Mutating a nanobody against a PKD domain-containing protein

The target is a PKD domain-containing protein from Propionibacteriales: MAEYKDVLFPGLGVKVQPKARTLVNLDTIVYTDQSKVSVNTVSLLGFAVVVEATPMSYIWNFGDGKSVTTTSPGKAYPAKEITHKYLKRGDVSVTLTTNYAARYSVAGTGWQYVEGTVAIAGPATGLLVREAVPVLVDPQR

The starting nanobody, numbered sequentially along its chain, is: QLQLVESGGGLVQAGGSMRLSCAASRNIILYRMGWHRQAPGKQRELVAKIYGTSTDYADSVKGRFTISRDNTKNTVYLQMNSLKVEDTAVYYCAAKDILTDREYWGQGTQVTVSS

Predicted starting complex, target first:
């Protein structure tokens, strides 16, 4: 039952920059490069159902009790479109909940729009928040 | 927005039959449909539900009531036979969108069973 929703409404992953590690008080960039209109056919209640799912908005959970809602999937550096500053060191999990609009066609009939949106949480991205440490060499990593 | 309109209620003698209809404002194929009722002074209770070809009934109505649907007419029916005075209630059509889990309710139709 619930597995058809995973196919119809993909959970989107979060990309973070800097990757895997960031610093207290540094603008950490978040975005997703997986956002797209999805068209899938599933069998529901004995009918072939074509479902078109369209991302409409994004809820970014930063893992520190803060969140923000956007209508953009963000962009990688240098755009700095969606950023967050962490105030405490430690491990956090960043997640994205995508709100999908949907329409469907049953057995090749006309389209019917789903009222409201379908909210789907994606997989977590781990991020280590560190405090700045003096580094004497090797910015070339 | 999905709208549900019940009809077919009224006064009927005990032992009689009545058919309720629920007209939906859009295609209902991907909705779980049901009938609920609320008697005076009681909480609303499920009477019958239909999901695809699967049906389920409250114990108090099994064998007497039949839920059905006509997807081409976007209509759900409740056939009520062998009616009892205790079946007197306001009957509500309900729908649940299987994709969003949003629930929708009609305004209700009165069924009164006289002895």
């Amino acid at each position: 039952m619930a597995e058809y929703k995973d196919v119809l409404f993909p959970g989107l992953g979060v990309k973070v920059q800097p990757k895997a590690r960031t610093l207290v008080n540094l603008d950490t960039i978040v975005y997703t490069d997986q956002s797209k209109v999805s068209v899938n056919t599933v069998s529901l209640l004995g009918f072939a159902v074509v479902v078109e799912a369209t991302p409409m908005s994004y809820i970014w959970n930063f893992g520190d009790g803060k969140s923000v809602t956007t209508t953009s999937p963000g962009k990688a550096y240098p755009a700095k479109e969606i950023t967050h500053k962490y105030l405490k060191r430690g491990d956090v999990s960043v997640t994205l909940t995508t709100n999908y609009a949907a329409r469907y066609s049953v057995a090749g009939t006309g389209w019917q729009y789903v009222e409201g949106t379908v909210a789907i949480a994606g997989p977590a991205t781990g991020l280590l928040v560190r405090e700045a440490v003096p580094v004497l060499v090797d910015p070339q990593r | 927005q999905l709208q549900l309109v019940e009809s077919g209620g009224g006064l009927v003698q005990a032992g009689g039959s009545m058919r309720l209809s629920c007209a939906a404002s859009r295609n209902i194929i991907l909705y779980r449909m049901g009938w609920h009722r609320q008697a005076p002074g009681k909480q609303r209770e499920l009477v019958a539900k239909i999901y695809g070809t699967s049906t389920d009934y409250a114990d108090s109505v099994k064998g007497r009531f039949t839920i059905s649907r006509d997807n081409t007419k976007n209509t759900v029916y409740l056939q009520m036979n062998s009616l009892k005075v205790e079946d007197t209630a306001v009957y509500y059509c309900a729908a649940k969108d299987i994709l969003t889990d949003r629930e929708y309710w009609g305004q209700g139709t009165q069924v009164t069973v006289s002895s």

Every structure here, and every gain, loss or lack of change in binding, is a computational estimate rather than a measurement.

The first variant combines Y51F in CDR2 with I98V in CDR3. Y51 rests against target M1 and L45, while I98 only grazes target Y4 and K5. With both mutations applied, predicted binding is greatly enhanced. F51 now meets target Y4, and V98 brushes target M1 and K5. Shedding the hydroxyl may suit these largely nonpolar surroundings, but neither mutation can be credited alone. This variant becomes the baseline.

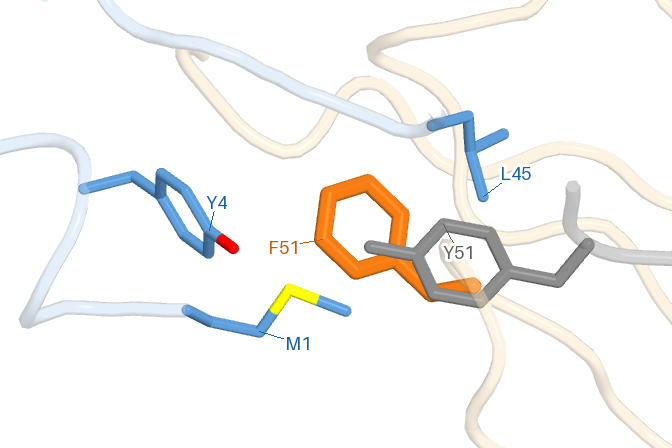
Y51F near target M1, Y4 and L45, with the old side chain gray, the new one orange and target residues blue. Throughout, dashed lines are the polar contacts of just the one model drawn; only those that persist from model to model count as bonds in the text.

N27Y alters a CDR1 residue that touches target V106 and makes a backbone hydrogen bond to target Q112. The mutation is predicted to disfavor complex formation. Y27 keeps both contacts and adds a hydrogen bond to target T109, while binder I29 loses contact with target V49. The new bond may not repay the disturbance to neighboring packing, and N27 stays.

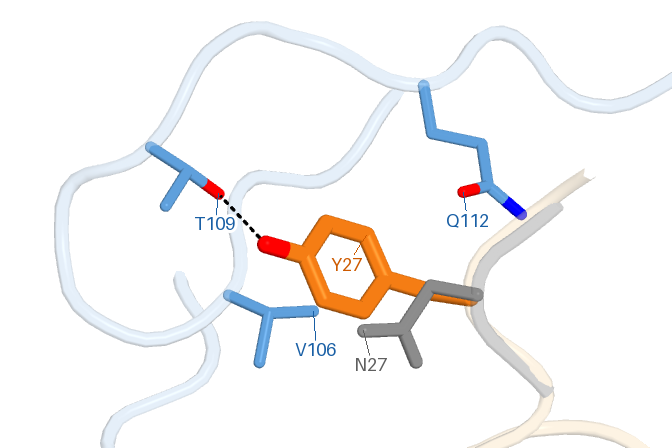
N27Y beside target V106, T109 and Q112.

Next, L30Y in CDR1 is paired with L99W in CDR3. In the baseline, L30 lies against target Y104 and L99 against target F9. In silico, the pair should lower affinity sharply. The variant cannot be placed reliably on the target, so its contacts are unknown. Crowding by the larger rings or burial of a hydroxyl could be responsible. Neither mutation is kept.

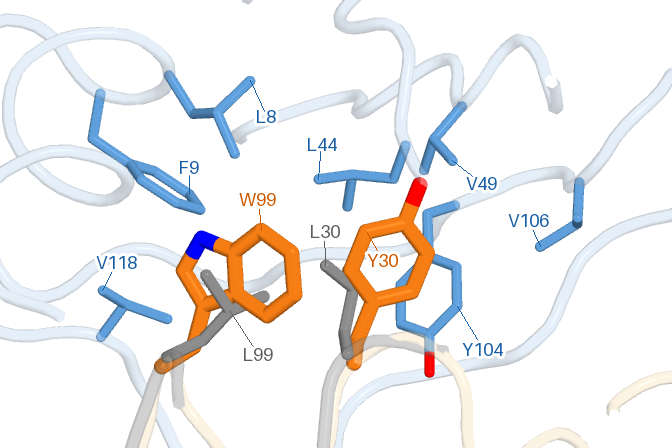
L30Y and L99W laid onto the baseline pose, near target L8, F9, L44 and Y104.

L30F puts a plain aromatic ring in place of the leucine that touches target Y104. Following this mutation, the binder is expected to bind more tightly. F30 reaches target L8, L44, V49 and V51 as well as Y104, suggesting that it fills a hydrophobic pocket that leucine only partly occupies. L30F joins the baseline.

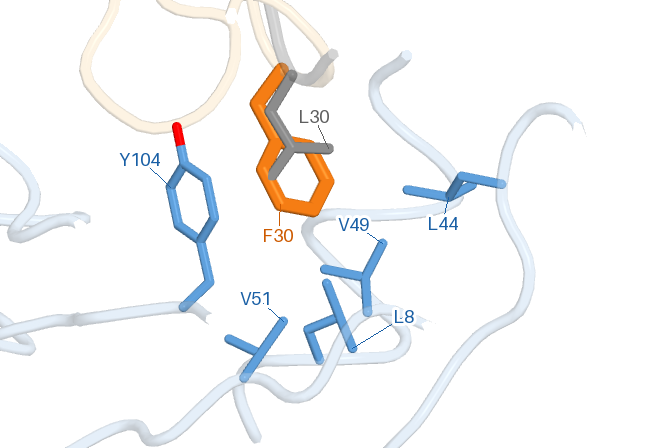
L30F among target L8, L44, V49, V51 and Y104.

L99I reshapes a residue that now contacts target F9 and V118 and makes a backbone hydrogen bond to target K5. The variant's modelled grip is looser than before. I99 retains the K5 and F9 contacts but trades target V118 for Y104 and V114, and binder Q1 loses its backbone hydrogen bond to target E115. Isoleucine branches closer to the backbone, which may fit this site less well. L99 stays.

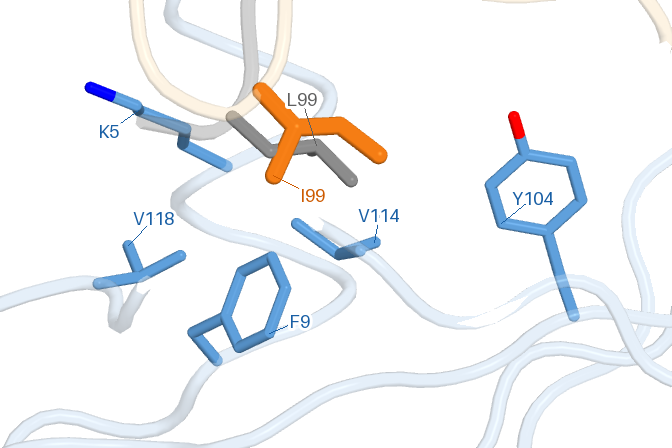
L99I with target K5, F9, Y104, V114 and V118.

Y31T shrinks a CDR1 residue that only skims target Y104 and Q112. With Y31T applied, computed binding is reduced. T31 makes no lasting target contact, and binder Y104 no longer packs against target E115. The ring at position 31 may help support the binding loops despite touching the target so lightly, and it is retained.

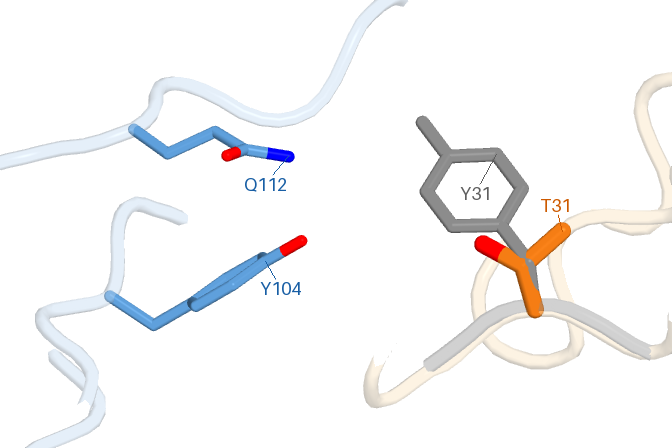
Y31T near target Y104 and Q112.

In CDR2, T53L replaces a threonine in faint contact with target L45. The prediction is that it leaves complex formation essentially unaffected. L53 does settle against target L45, but this contact may be too peripheral to matter. The baseline keeps T53.

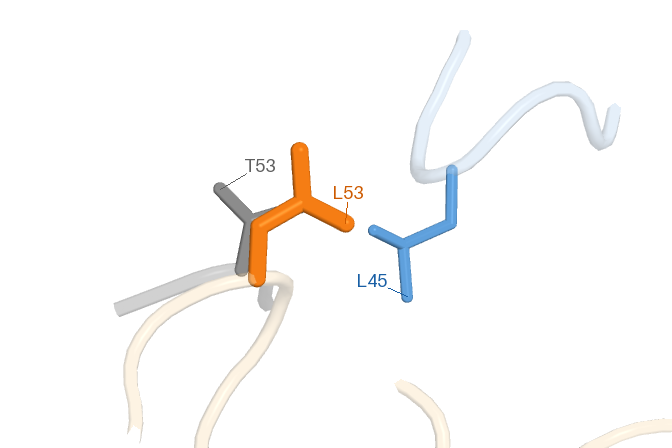
T53L beside target L45.

I29M changes a CDR1 residue nestled against target L44, F47 and V106. In silico, it should lower affinity substantially. M29 keeps those partners and adds target L45, while binder F30 loses touch with target V51. Flexible methionine may brace its neighbor less well than isoleucine, though the contacts hardly explain so large a drop. I29 stays.

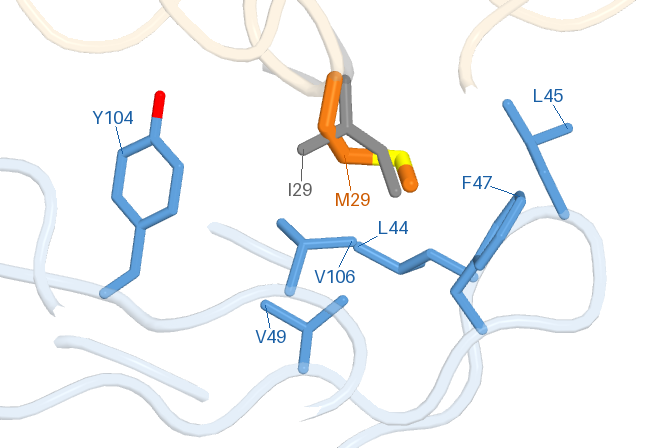
I29M among target L44, L45, F47 and V106.

Another variant combines F30L with L99F. F30 occupies the pocket of target L8, L44, V49, V51 and Y104, and L99 contacts target K5, F9 and V118. Following these mutations, the binder is expected to bind less tightly. L30 gives up target L8, V49 and V51 and picks up V106, while F99 gains target V51, Y104 and V114 but loses V118. Given the earlier L30F result, removing that ring probably contributes. The baseline is unchanged.

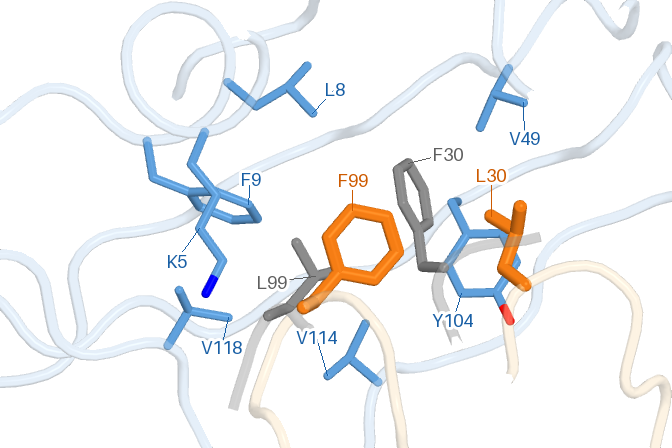
F30L and L99F near target L8, F9, V49, Y104 and V114.

R26K in CDR1 comes together with L99E. R26 leans on target Q112 and hydrogen bonds to the backbone of target Y113, while the L99 side chain meets target F9 and V118. This variant's predicted grip is far looser than before, and no trustworthy bound structure emerges. Burying a charge among nonpolar residues is a plausible cost, though losing arginine's hydrogen bonding could also matter. Both mutations are dropped.

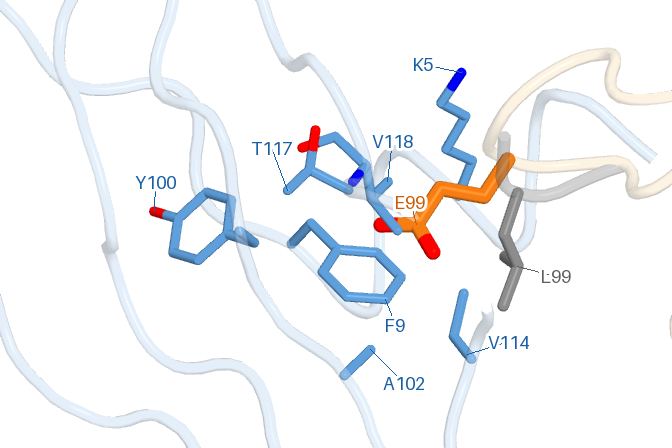
L99E superimposed on the baseline pose, near target K5, F9, V114 and V118.

L99W now appears alone, enlarging the leucine beside target F9 and V118. With it applied, modelled binding is strongly reduced. W99 spreads across target M1, K5, L8, F9 and V118 but loses the backbone hydrogen bond to K5, and binder R102 lets go of target E115. The bulky indole probably displaces CDR3, so wider packing comes at the expense of hydrogen bonds. L99 stays.

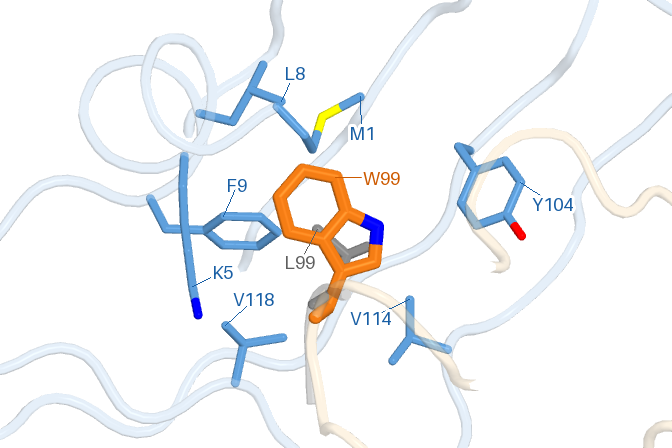
L99W among target M1, K5, L8, F9 and V118.

F30K is paired with R102H in CDR3. F30 sits in its hydrophobic pocket, and R102 lies against target E115, hydrogen bonding to its backbone. The pair is predicted to disfavor complex formation heavily. There is no dependable model of the contacts. Lysine would bring charge into the pocket, and the shorter histidine might not reach target E115, but the effects cannot be separated. Neither is carried forward.

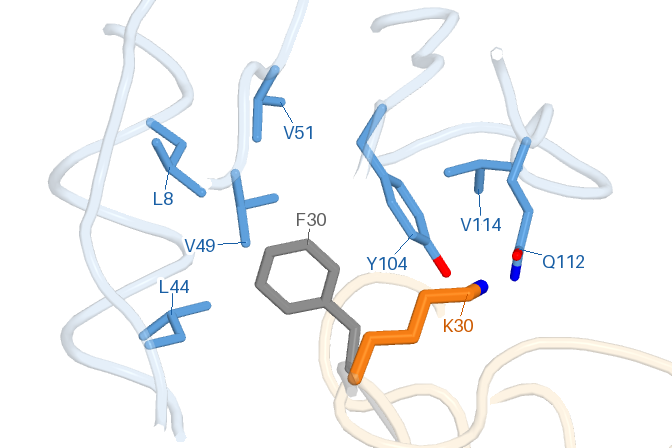
F30K placed on the baseline pose, among target L8, L44, V49, V51 and Y104.

L99V and Y104N both shorten CDR3 side chains. L99 touches target F9 and V118, while the binder's Y104 packs against target E115 and hydrogen bonds to it. In silico, the mutations should lower affinity greatly. How this variant would sit is uncertain, and lost reach at either position could be the cause. The baseline stands.

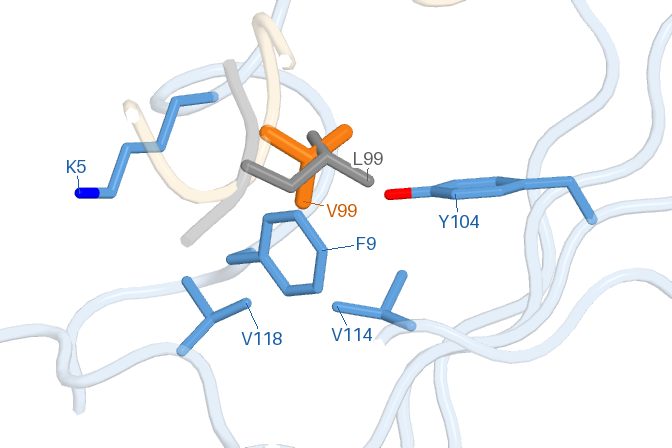
L99V overlaid on the baseline pose, near target K5, F9, V114 and V118.

L99F by itself replaces the leucine that contacts target K5, F9 and V118. Following L99F, the binder is expected to bind about as tightly as the baseline. F99 preserves those contacts, including the backbone hydrogen bond, and adds target L8, Y104 and V114. However, binder N27 leaves target V106 and binder R102 loses its hydrogen bond to target E115, so gains and losses may cancel. This points to F30L as the likely liability when the two were combined. L99 is retained.

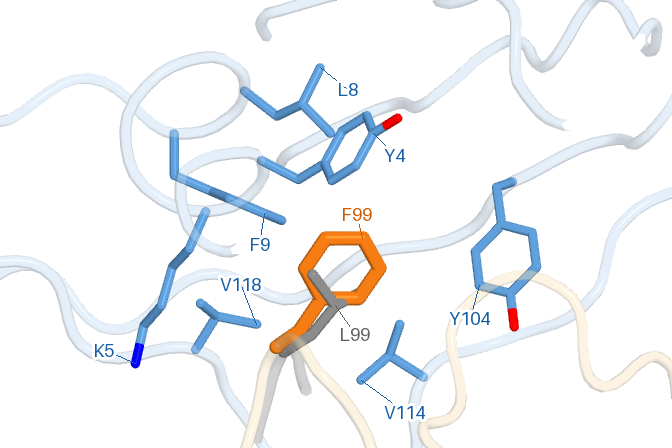
L99F with target K5, L8, F9, Y104, V114 and V118.

F51W enlarges the CDR2 ring, which touches target M1 in the current baseline. The variant's computed grip is not appreciably tighter or looser than before. W51 still contacts only target M1, so the extra bulk apparently finds little to engage. F51 stays.

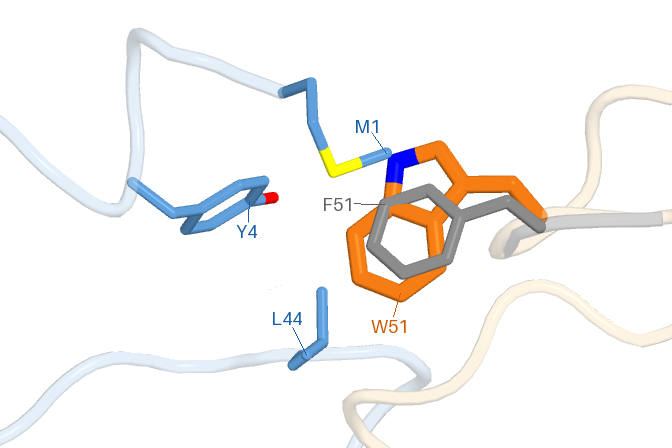
F51W near target M1, Y4 and L44.

The best design carries L30F, Y51F and I98V. It is predicted to bind far better than the start, with moderate confidence in the modelled interface. Its sequence is: QLQLVESGGGLVQAGGSMRLSCAASRNIIFYRMGWHRQAPGKQRELVAKIFGTSTDYADSVKGRFTISRDNTKNTVYLQMNSLKVEDTAVYYCAAKDVLTDREYWGQGTQVTVSS

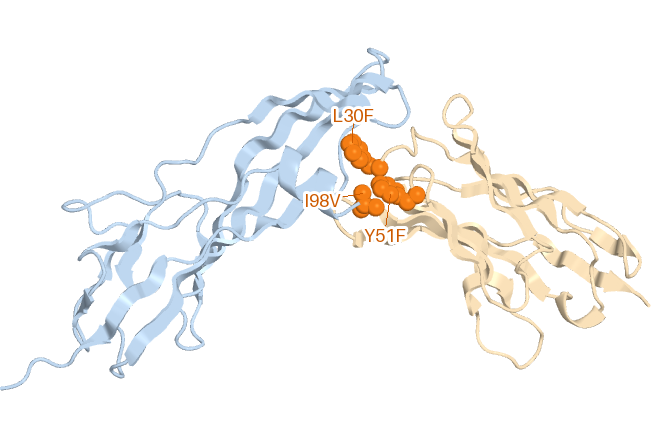
The whole final complex, with the target pale blue, the binder pale orange and the side chains changed by L30F, Y51F and I98V as orange spheres.

Against this target, the predictions favor closely fitted hydrophobic side chains on the binder: phenylalanine at 30 for the pocket of target L8, L44, V49, V51 and Y104, isoleucine at 29 against target L44, F47 and V106, and leucine or phenylalanine at 99 beside target F9 and V118. Around this core, binder R26 and N27 hydrogen bond to target Y113 and Q112, and binder Q1, R102 and Y104 hold target E115, although their individual contributions are mostly untested. Tyrosine is preferred to threonine at 31, while 51 accepts phenylalanine or tryptophan and 53 accepts threonine or leucine. The predictions argue against tyrosine at 27, methionine at 29, and isoleucine or tryptophan at 99. Charge at 30 or 99 also looks unfavorable, though that evidence comes only from paired mutations.